# Tuning a minibinder against an abasic site processing protein

The target is an abasic site processing protein from Eubacteriales. Its binding site consists mostly of loops and mixes hydrophobic side chains with several arginines.

Target sequence: MCGRYYIGDYVSEKLEDITSGRGISQIKTGDVYPSQEAAVLVGGEDGAQTRMMCWGFPQSRGKGLLINARAETAMERPLFRDSIRNRRCVVPASHFYEWDQSRNKVTFCREDSPVLYMAGFYRLFEDKEHFIIVTTKANDSVSGVHDRMPLILEQEELENWLHDDDCLEFLLGRIPAALKKEQEYEQQALPFI

The starting minibinder, 63 residues long: MSEEREAEERRAAERVLRLNGLDPEDFKLLSVEKSKDYYELTFEDDDGDTVFYPLPVSEPEEQ

Backbone model:
């Protein structure tokens, strides 16, 4: 499950390339937690653009936030069905975090790029837009840590995710590329003072 | 994970769900993070959705 991710400086550079400057002028960097605002990509008349949205759908009762939706069932759930069909977004990150069974922080990132793109969808609540990250079954690169992972899109798939309803079911069924994991403990030798 | 830490996390999970009017039997605890001021808990509900709840580490006194 993805419950924290990080937006680094390279994310801003890649978003500028993708959007040609459309949208927000300054991307907030740093760790992103549920309930916080973060930059996402949405479709637009003149191409993709950035927009700030809050992470997590408020529930109608209680104080909980729905932060992930399963790719396997989101199209069937009344709660998500309208949003995933009509309001898709892309959640860019440098990396995301998971904690293993021993509570060690594990960082996952792409091997081939400083930016990964998580599939998402959004909805308006009152006067603010909120987004959810789509998850899928963990592939072999992640499954040793957690049984779910974000549905990570390739850069060539972003336009289709944002705009092409005919691609939706195909993209929801994809198995993401293998990720690199980074852990602090493999090289804990005495020089770490 | 120690038995003490696991028991603490289970108590926090049950408490936050009950404070929100939810039955803990309907939820599976996925993760707990603890900051100075809050537990940050995520669950899988009966529908397979991931739900996030914050819980203050210190509770106000009950009446």
């Amino acid at each position: 499950m993805c419950g924290r991710y990080y937006i680094g400086d390279y994310v801003s550079e890649k978003l500028e390339d993708i959007t040609s400057g459309r949208g927000i002028s300054q991307i907030k960097t740093g760790d992103v937690y549920p309930s916080q605002e973060a930059a996402v990509l949405v479709g637009g008349e003149d191409g993709a653009q950035t927009r700030m949205m809050c992470w997590g759908f408020p529930q109608s009762r209680g104080k909980g936030l729905l932060i992930n939706a399963r790719a396997e069932t989101a199209m069937e759930r009344p709660l998500f069905r309208d949003s995933i069909r009509n309001r898709r977004c892309v959640v860019p990150a440098s990396h995301f975090y998971e904690w293993d069974q021993s509570r060690n922080k594990v960082t996952f990132c792409r091997e081939d790029s400083p930016v990964l793109y998580m599939a998402g969808f959004y909805r308006l609540f009152e006067d603010k837009e909120h987004f959810i990250i789509v998850t899928t079954k963990a592939n072999d690169s992640v499954s040793g840590v957690h049984d779910r992972m974000p549905l990570i899109l390739e850069q060539e798939e972003l336009e289709n995710w944002l705009h092409d309803d005919d691609c939706l079911e195909f993209l929801l069924g994809r198995i993401p590329a293998a990720l690199k994991k980074e852990q602090e403990y493999e090289q804990q030798a005495l020089p770490f003072i | 994970m120690s038995e003490e830490r696991e028991a603490e996390e289970r108590r926090a999970a049950e408490r936050v769900l009950r404070l929100n009017g939810l039955d803990p039997e309907d939820f599976k605890l996925l993760s707990v993070e603890k900051s100075k001021d809050y537990y940050e808990l995520t669950f899988e509900d009966d529908d397979g959705d991931t739900v996030f709840y914050p819980l203050p580490v210190s509770e106000p006194e009950e009446q």

All structures and changes in binding described here come from computer prediction, with nothing measured at the bench. Each trial mutates the working design, meaning the best binder so far.

## The binder's third strand and its surroundings

What happens with Asn20His and Asp49Asn? Binder Asn20, in the helix, touches target Gly62 and hydrogen-bonds to the Lys63 backbone. Binder Asp49, in the third strand, lies against target Leu66 and Phe80 and forms a salt bridge with Arg77.

Predicted affinity falls. His20 bonds to the target's Gly62 backbone instead, Asn49 keeps its packing without the salt bridge, and binder Tyr53 loses a hydrogen bond to target Gln59. The missing charge pair is one plausible cause.

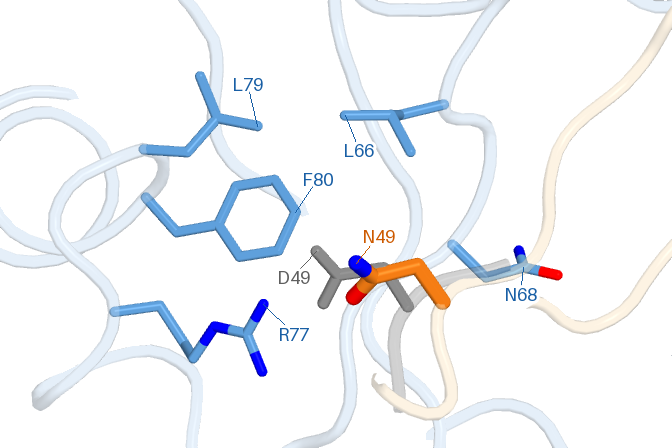
Asp49Asn near target Leu66, Arg77 and Phe80, with the old side chain gray, the new one orange and target residues blue. Here and below, any dashes link polar atoms that lie close in one sampled model; the text goes by what most predictions agree on, which may be fewer bonds.

How do Leu30Ile, Val51Ile and Phe52Val fare? First-strand Leu30 grazes target Met1. In the third strand, Val51 meets target Gln59, Gly64 and Leu66, while Phe52 rests on target Pro34 and Ile67 and pairs backbones with Leu65.

They come out far behind in the prediction. Ile30 now grazes target His146, while the other two keep their partners. Valine may be too short to fill the space that the phenyl ring occupies.

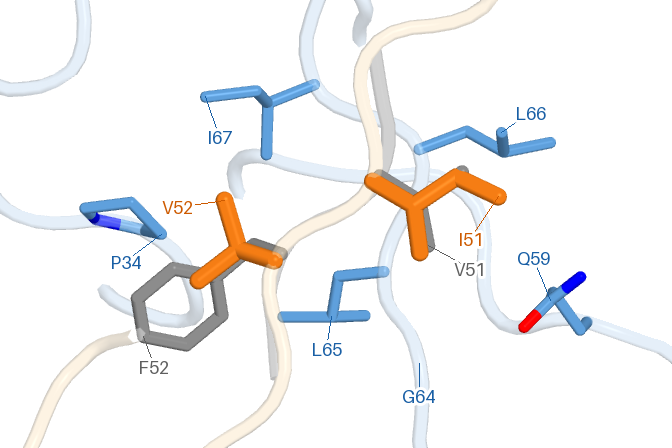
Phe52Val and Val51Ile beside target Pro34, Leu66 and Ile67.

What if Val51Ile comes with Phe52Met and Arg5Ser? The two strand residues begin with the contacts just described, and helical Arg5 sits near a like charge, target Arg103.

Predicted binding is about the same. Ser5 makes no lasting contact, Ile51 adds target Leu65, and Met52 keeps the ring's partners. Long, flexible methionine may replace phenylalanine better than valine does, though relief of repulsion could mask a cost.

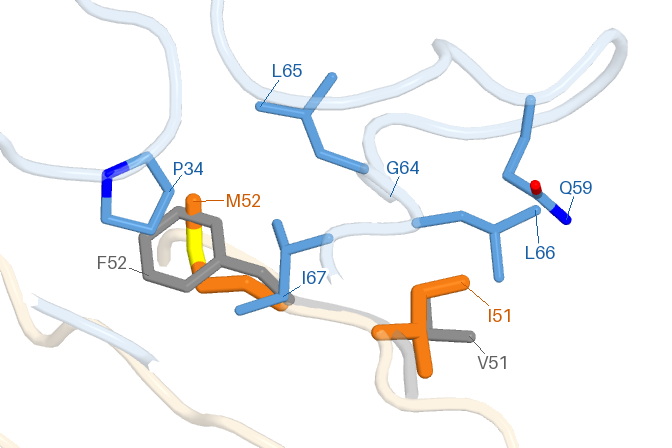
Phe52Met and Val51Ile beside target Pro34, Leu65 and Ile67.

What does Asn20Asp do alone? The binder's asparagine contacts target Gly62 and the Lys63 backbone.

It is disfavored by the calculation. Asp20 keeps both contacts, while the bond from binder Tyr53 to target Gln59 disappears. That bond also vanishes in the previous trial without a net penalty, so the contacts offer no clear explanation.

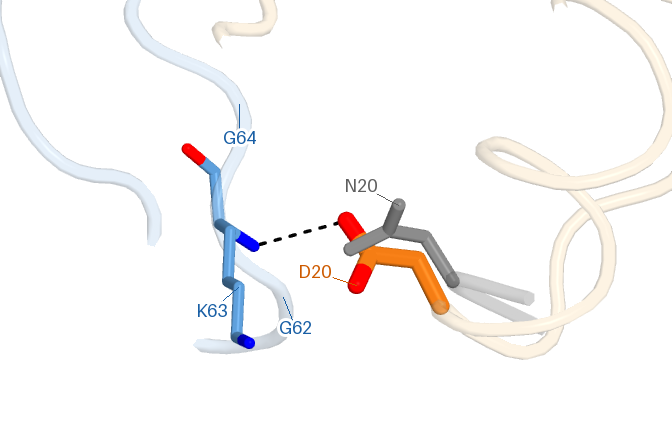
Asn20Asp next to target Gly62, Lys63 and Gly64.

Where do Glu33Tyr, Asp47Pro and Val51Ile lead? First-strand Glu33 pairs with target Arg4 and touches Trp99. Loop residue Asp47 holds target Arg77 by a salt bridge and a backbone hydrogen bond, and Val51 meets target Gln59, Gly64 and Leu66.

The prediction hardly moves. Both salt bridges go, Tyr33 only skims target Trp99, Pro47 still touches target Arg77, and Ile51 leaves target Gln59. Binder Asp45 now pairs with that arginine, possibly offsetting the losses.

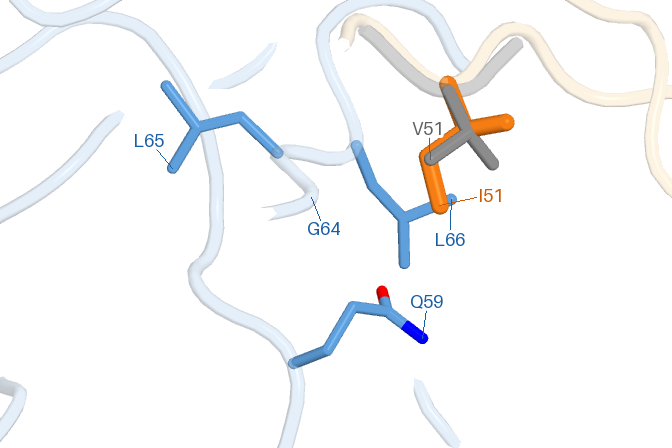
Val51Ile with target Gln59, Gly64 and Leu66.

## Around the target's amino terminus

What follows from Met1Thr, Ser31Tyr and Thr50Arg? The binder's Met1 touches target Arg103, and first-strand Ser31 grazes the target's own Met1. Third-strand Thr50 contacts target Ile67 and Asn68, pairing backbones with the former.

The set is expected to reduce affinity. Thr1 disengages, while Tyr31 reaches target Gly3 and Trp99. Arg50 adds a salt bridge to target Glu98 and hydrogen bonds to target Met1 and His146. Fitting a bulky charge here and stripping away its water may cost more than these contacts repay.

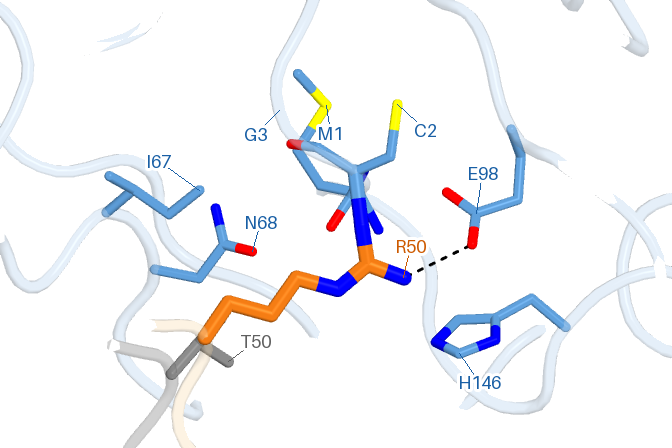
Thr50Arg among target Met1, Ile67, Glu98 and His146.

And Ser31His with Thr42Phe? Ser31 has only slight contact with target Met1, on which second-strand Thr42 also rests.

Predicted affinity rises, and both mutations enter the working design. His31 lies against target Met1 and Trp99, Phe42 spans target Met1, Gly3, Pro34 and Ile67, and binder Thr50 gains a hydrogen bond to target Asn68. The rings probably cover nonpolar surface that smaller side chains leave open, though neither is tested alone.

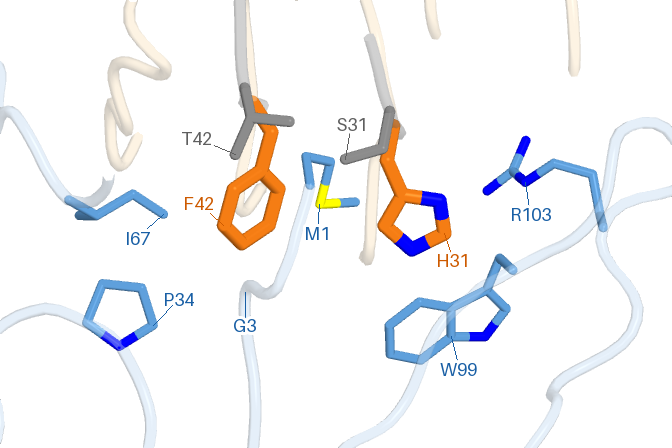
Thr42Phe and Ser31His with target Met1, Pro34, Ile67 and Trp99.

What is the effect of Asn20Gln, Asp49Lys and Phe52Tyr? Asn20 contacts target Gly62 and Lys63, Asp49 meets target Arg77 and Phe80, and Phe52 covers target Pro34, Leu65 and Ile67.

The combination is predicted to diminish binding. Gln20 loses target Gly62, and Tyr52 keeps the same neighbors. Lys49 gives up the salt bridge and brings positive charge toward target Arg77, a likely liability.

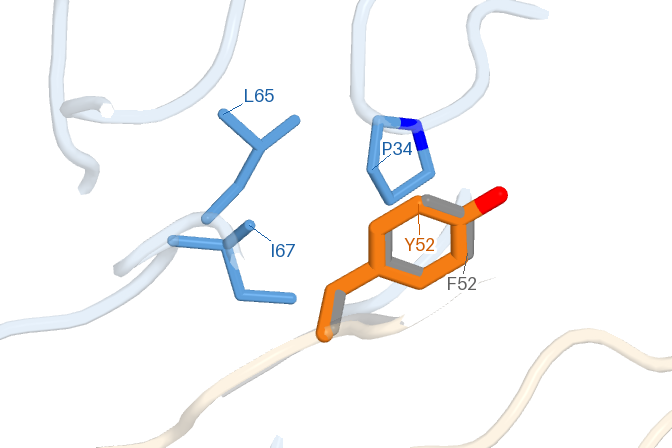
Phe52Tyr against target Pro34, Leu65 and Ile67.

Do the second-strand mutations Glu40Asp and Glu44Gln matter? The glutamates form salt bridges with target Arg4 and Arg70, respectively.

Predicted affinity holds roughly steady. Both bridges break, leaving Asp40 brushing target Tyr33 and Gln44 brushing target Arg70. These charge pairs apparently add little, perhaps because water competes for them.

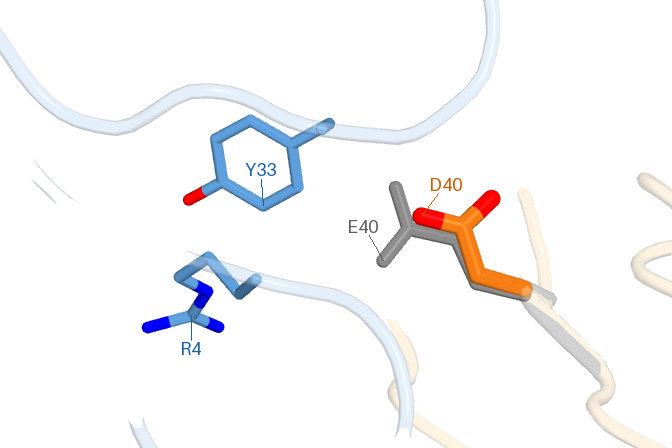
Glu40Asp near target Arg4 and Tyr33.

What about reversing a charge with Glu40Arg? The binder's glutamate is paired with target Arg4.

This comes out ahead in the prediction and joins the working design. Arg40 lies against target Tyr33, binder Thr50 gains target Met1, and binder Glu44 loses its salt bridge. Arginine's flat, positive group suits aromatic rings, which may explain the gain.

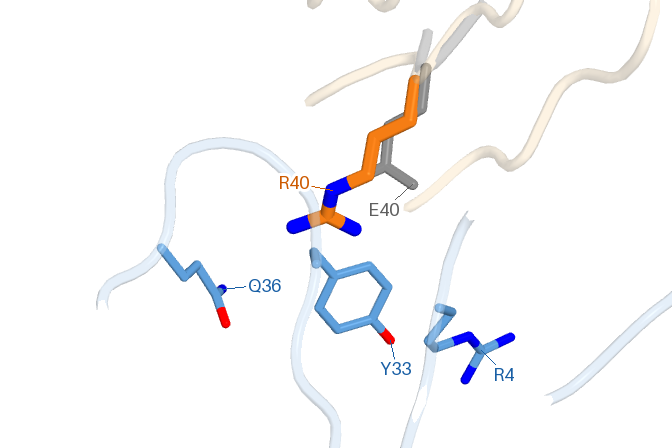
Glu40Arg with target Arg4, Tyr33 and Gln36.

How does the design respond to Leu30Gln? Binder Leu30 now rests on target Met1.

The calculation shows little difference. Gln30 has no stable contact, while binder Glu44 regains target Arg70. The leucine's contact seems dispensable.

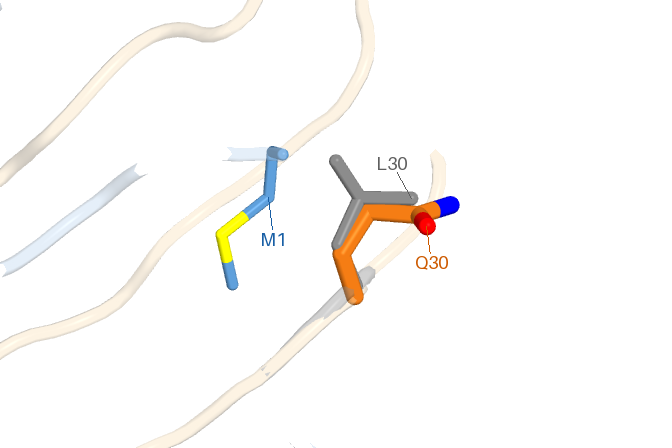
Leu30Gln near target Met1.

## The patch around target Arg77 and Phe80

What comes of Asp47Ser, Asp49Glu and Phe52Met? Asp47 now only skims target Arg77, Asp49 pairs with that arginine and touches target Leu66 and Phe80, and Phe52 covers target Pro34 and Leu65.

They finish about level in the prediction. Ser47 stays peripheral, Glu49 keeps the salt bridge while trading target Leu66 for Arg70, and Met52 retains target Pro34 and the backbone pairing. Preserving charge at 49 and hydrophobic bulk at 52 may suffice.

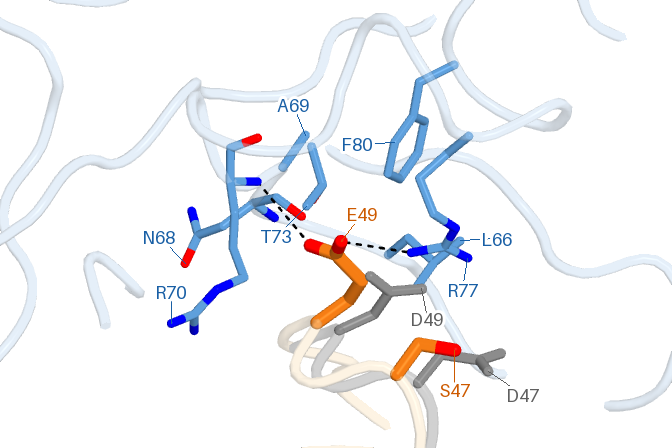
Asp49Glu and Asp47Ser beside target Arg70, Arg77 and Phe80.

How about Glu9His, Asp49Tyr and Val51Ala? Helical Glu9 pairs with target Arg103, Asp49 pairs with target Arg77, and Val51 touches target Gly64.

The calculation disfavors them. His9 disengages, Tyr49 offers target Arg77 a hydrogen bond in place of a salt bridge, and Ala51 makes only glancing contacts. Lost charge pairs and thinner packing could both contribute.

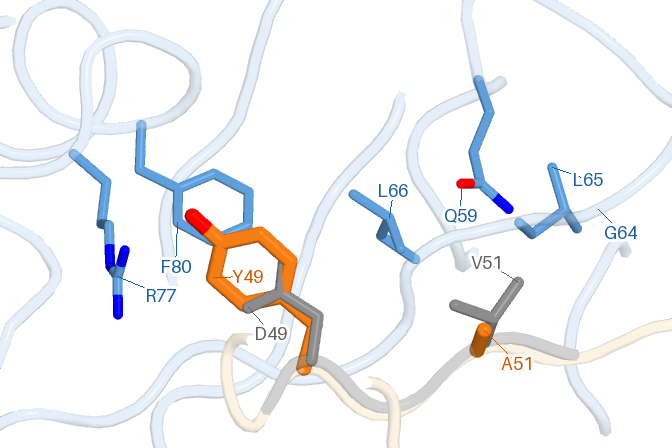
Asp49Tyr and Val51Ala with target Gly64, Leu66, Arg77 and Phe80.

What do Arg40Tyr, Gly48Leu and Asp49Pro bring? Arg40 lies on target Tyr33, the backbone of third-strand Gly48 bonds to target Arg70, and Asp49 pairs with target Arg77.

Predicted affinity falls sharply. Tyr40 scarcely reaches target Tyr33, Leu48 loses the backbone bond, and Pro49 keeps its packing without the salt bridge. Replacing flexible glycine and placing rigid proline beside it may distort the start of the strand.

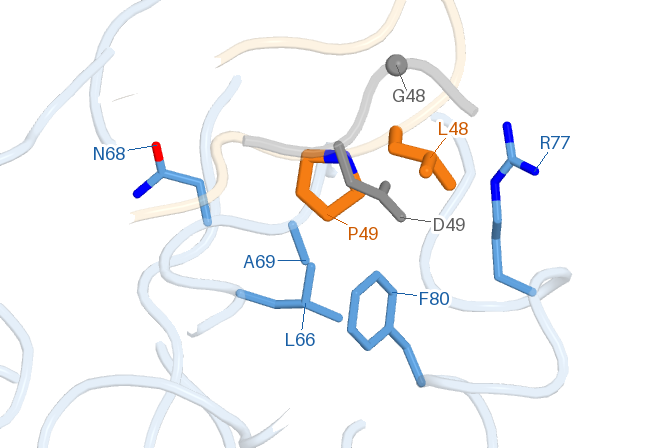
Asp49Pro and Gly48Leu near target Leu66, Arg77 and Phe80.

What if Asp49Glu accompanies Glu9Ser and Arg40Gln? The outgoing residues engage target Arg77, Arg103 and Tyr33, respectively.

This version comes out behind in the prediction. Glu49 keeps its salt bridge and Gln40 still touches target Tyr33, but Ser9 loses its partner. Since Glu49 is tolerated in another combination, suspicion falls more on the other two mutations.

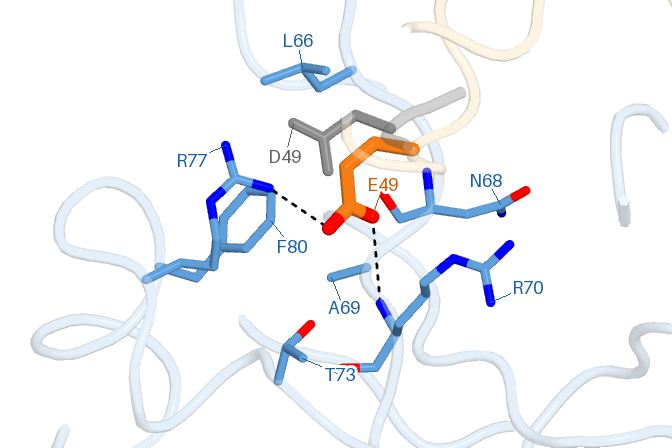
Asp49Glu among target Leu66, Arg77 and Phe80.

And if Asp49Glu accompanies Glu33Lys and Arg40Tyr? Asp49 pairs with target Arg77, Glu33 contacts target Arg4 and Trp99, and Arg40 lies on target Tyr33.

These mutations are expected to reduce affinity. Glu49 again holds its bridge, but Lys33 puts a positive charge beside target Arg4, and Tyr40 loses contact. Repulsion and lost packing are plausible causes.

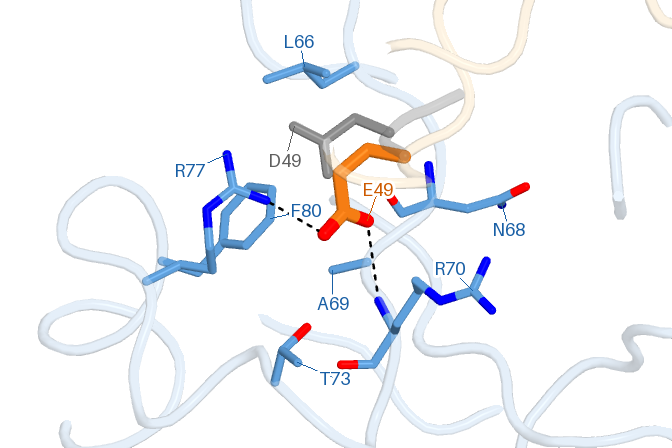
Asp49Glu with target Arg70, Arg77 and Phe80.

Do Leu30Ile and Asp47Ser shift the balance? Leu30 touches target Met1, and Asp47 skims target Arg77.

Predicted binding is essentially unchanged. Ile30 and Ser47 rest against those same partners, and binder Asp45 gains a salt bridge to target Arg77. Both positions appear tolerant.

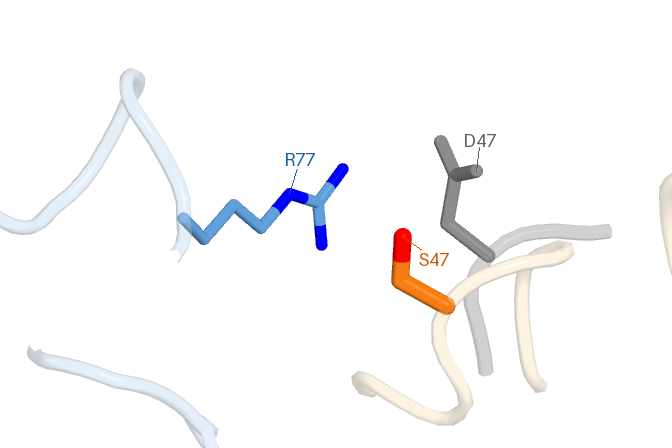
Asp47Ser beside target Arg77.

## The binder's helix and flanking loops

What happens with Met1Pro, Asn20Asp and Leu22Arg? The binder's loop residues Met1 and Leu22 have no lasting target contact at this stage, while Asn20 meets target Gly62 and the Lys63 backbone.

The trio is predicted to boost binding and enters the working design. Pro1 touches target Arg103, and Asp20 adds packing against target Lys63. Yet Arg22 sits near the like charge of target Arg61, and binder Tyr53 loses its bond to target Gln59. The contacts do not fully explain the gain, and Asn20Asp alone is disfavored in the starting design, so context probably matters.

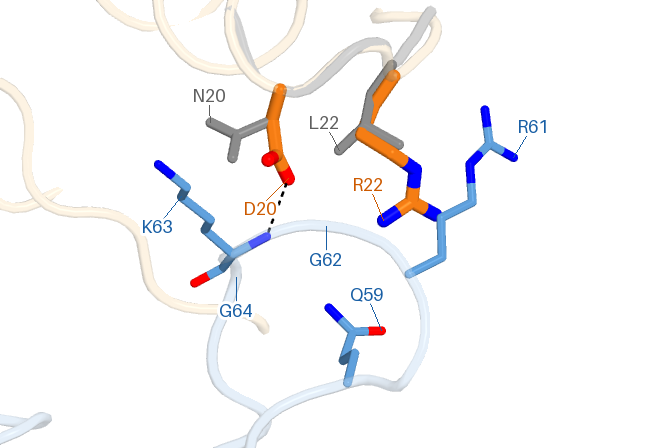
Asn20Asp and Leu22Arg near target Arg61, Gly62 and Lys63.

## The whole interface

The best design carries Met1Pro, Asn20Asp, Leu22Arg, Ser31His, Glu40Arg and Thr42Phe. It comes out far ahead of the start in the prediction, with a confidently modelled interface.

Its sequence: PSEEREAEERRAAERVLRLDGRDPEDFKLLHVEKSKDYYRLFFEDDDGDTVFYPLPVSEPEEQ

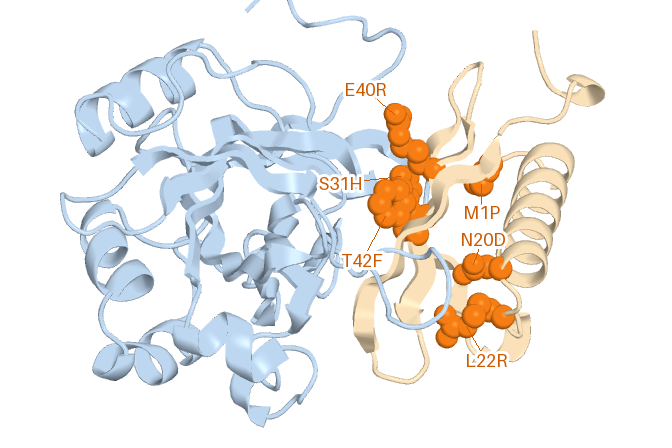
The final complex, with the target pale blue, the binder pale orange and side chains that differ from the start as orange spheres.

What does this target want from a binder? The predictions favor a strand whose positions 50 and 52 pair backbones with target Ile67 and Leu65. Along it they favor glycine at 48, an acid at 49 for target Arg77, compact threonine at 50, valine or isoleucine at 51, and phenylalanine or methionine at 52.

Beside that strand, they favor histidine at 31 together with phenylalanine at 42 around target Met1, and arginine at 40 against target Tyr33. Glutamates at 9 and 33 suit target Arg103 and Arg4, while binder Pro1, Asp20 and Arg22 are supported only as a group. Binder positions 30, 44 and 47 allow some variation.

The calculation disfavors combinations that remove the acid at binder position 9 or 49, shrink 51 to alanine or 52 to valine, put positive charge at 33 or 50, or place leucine and proline at 48 and 49.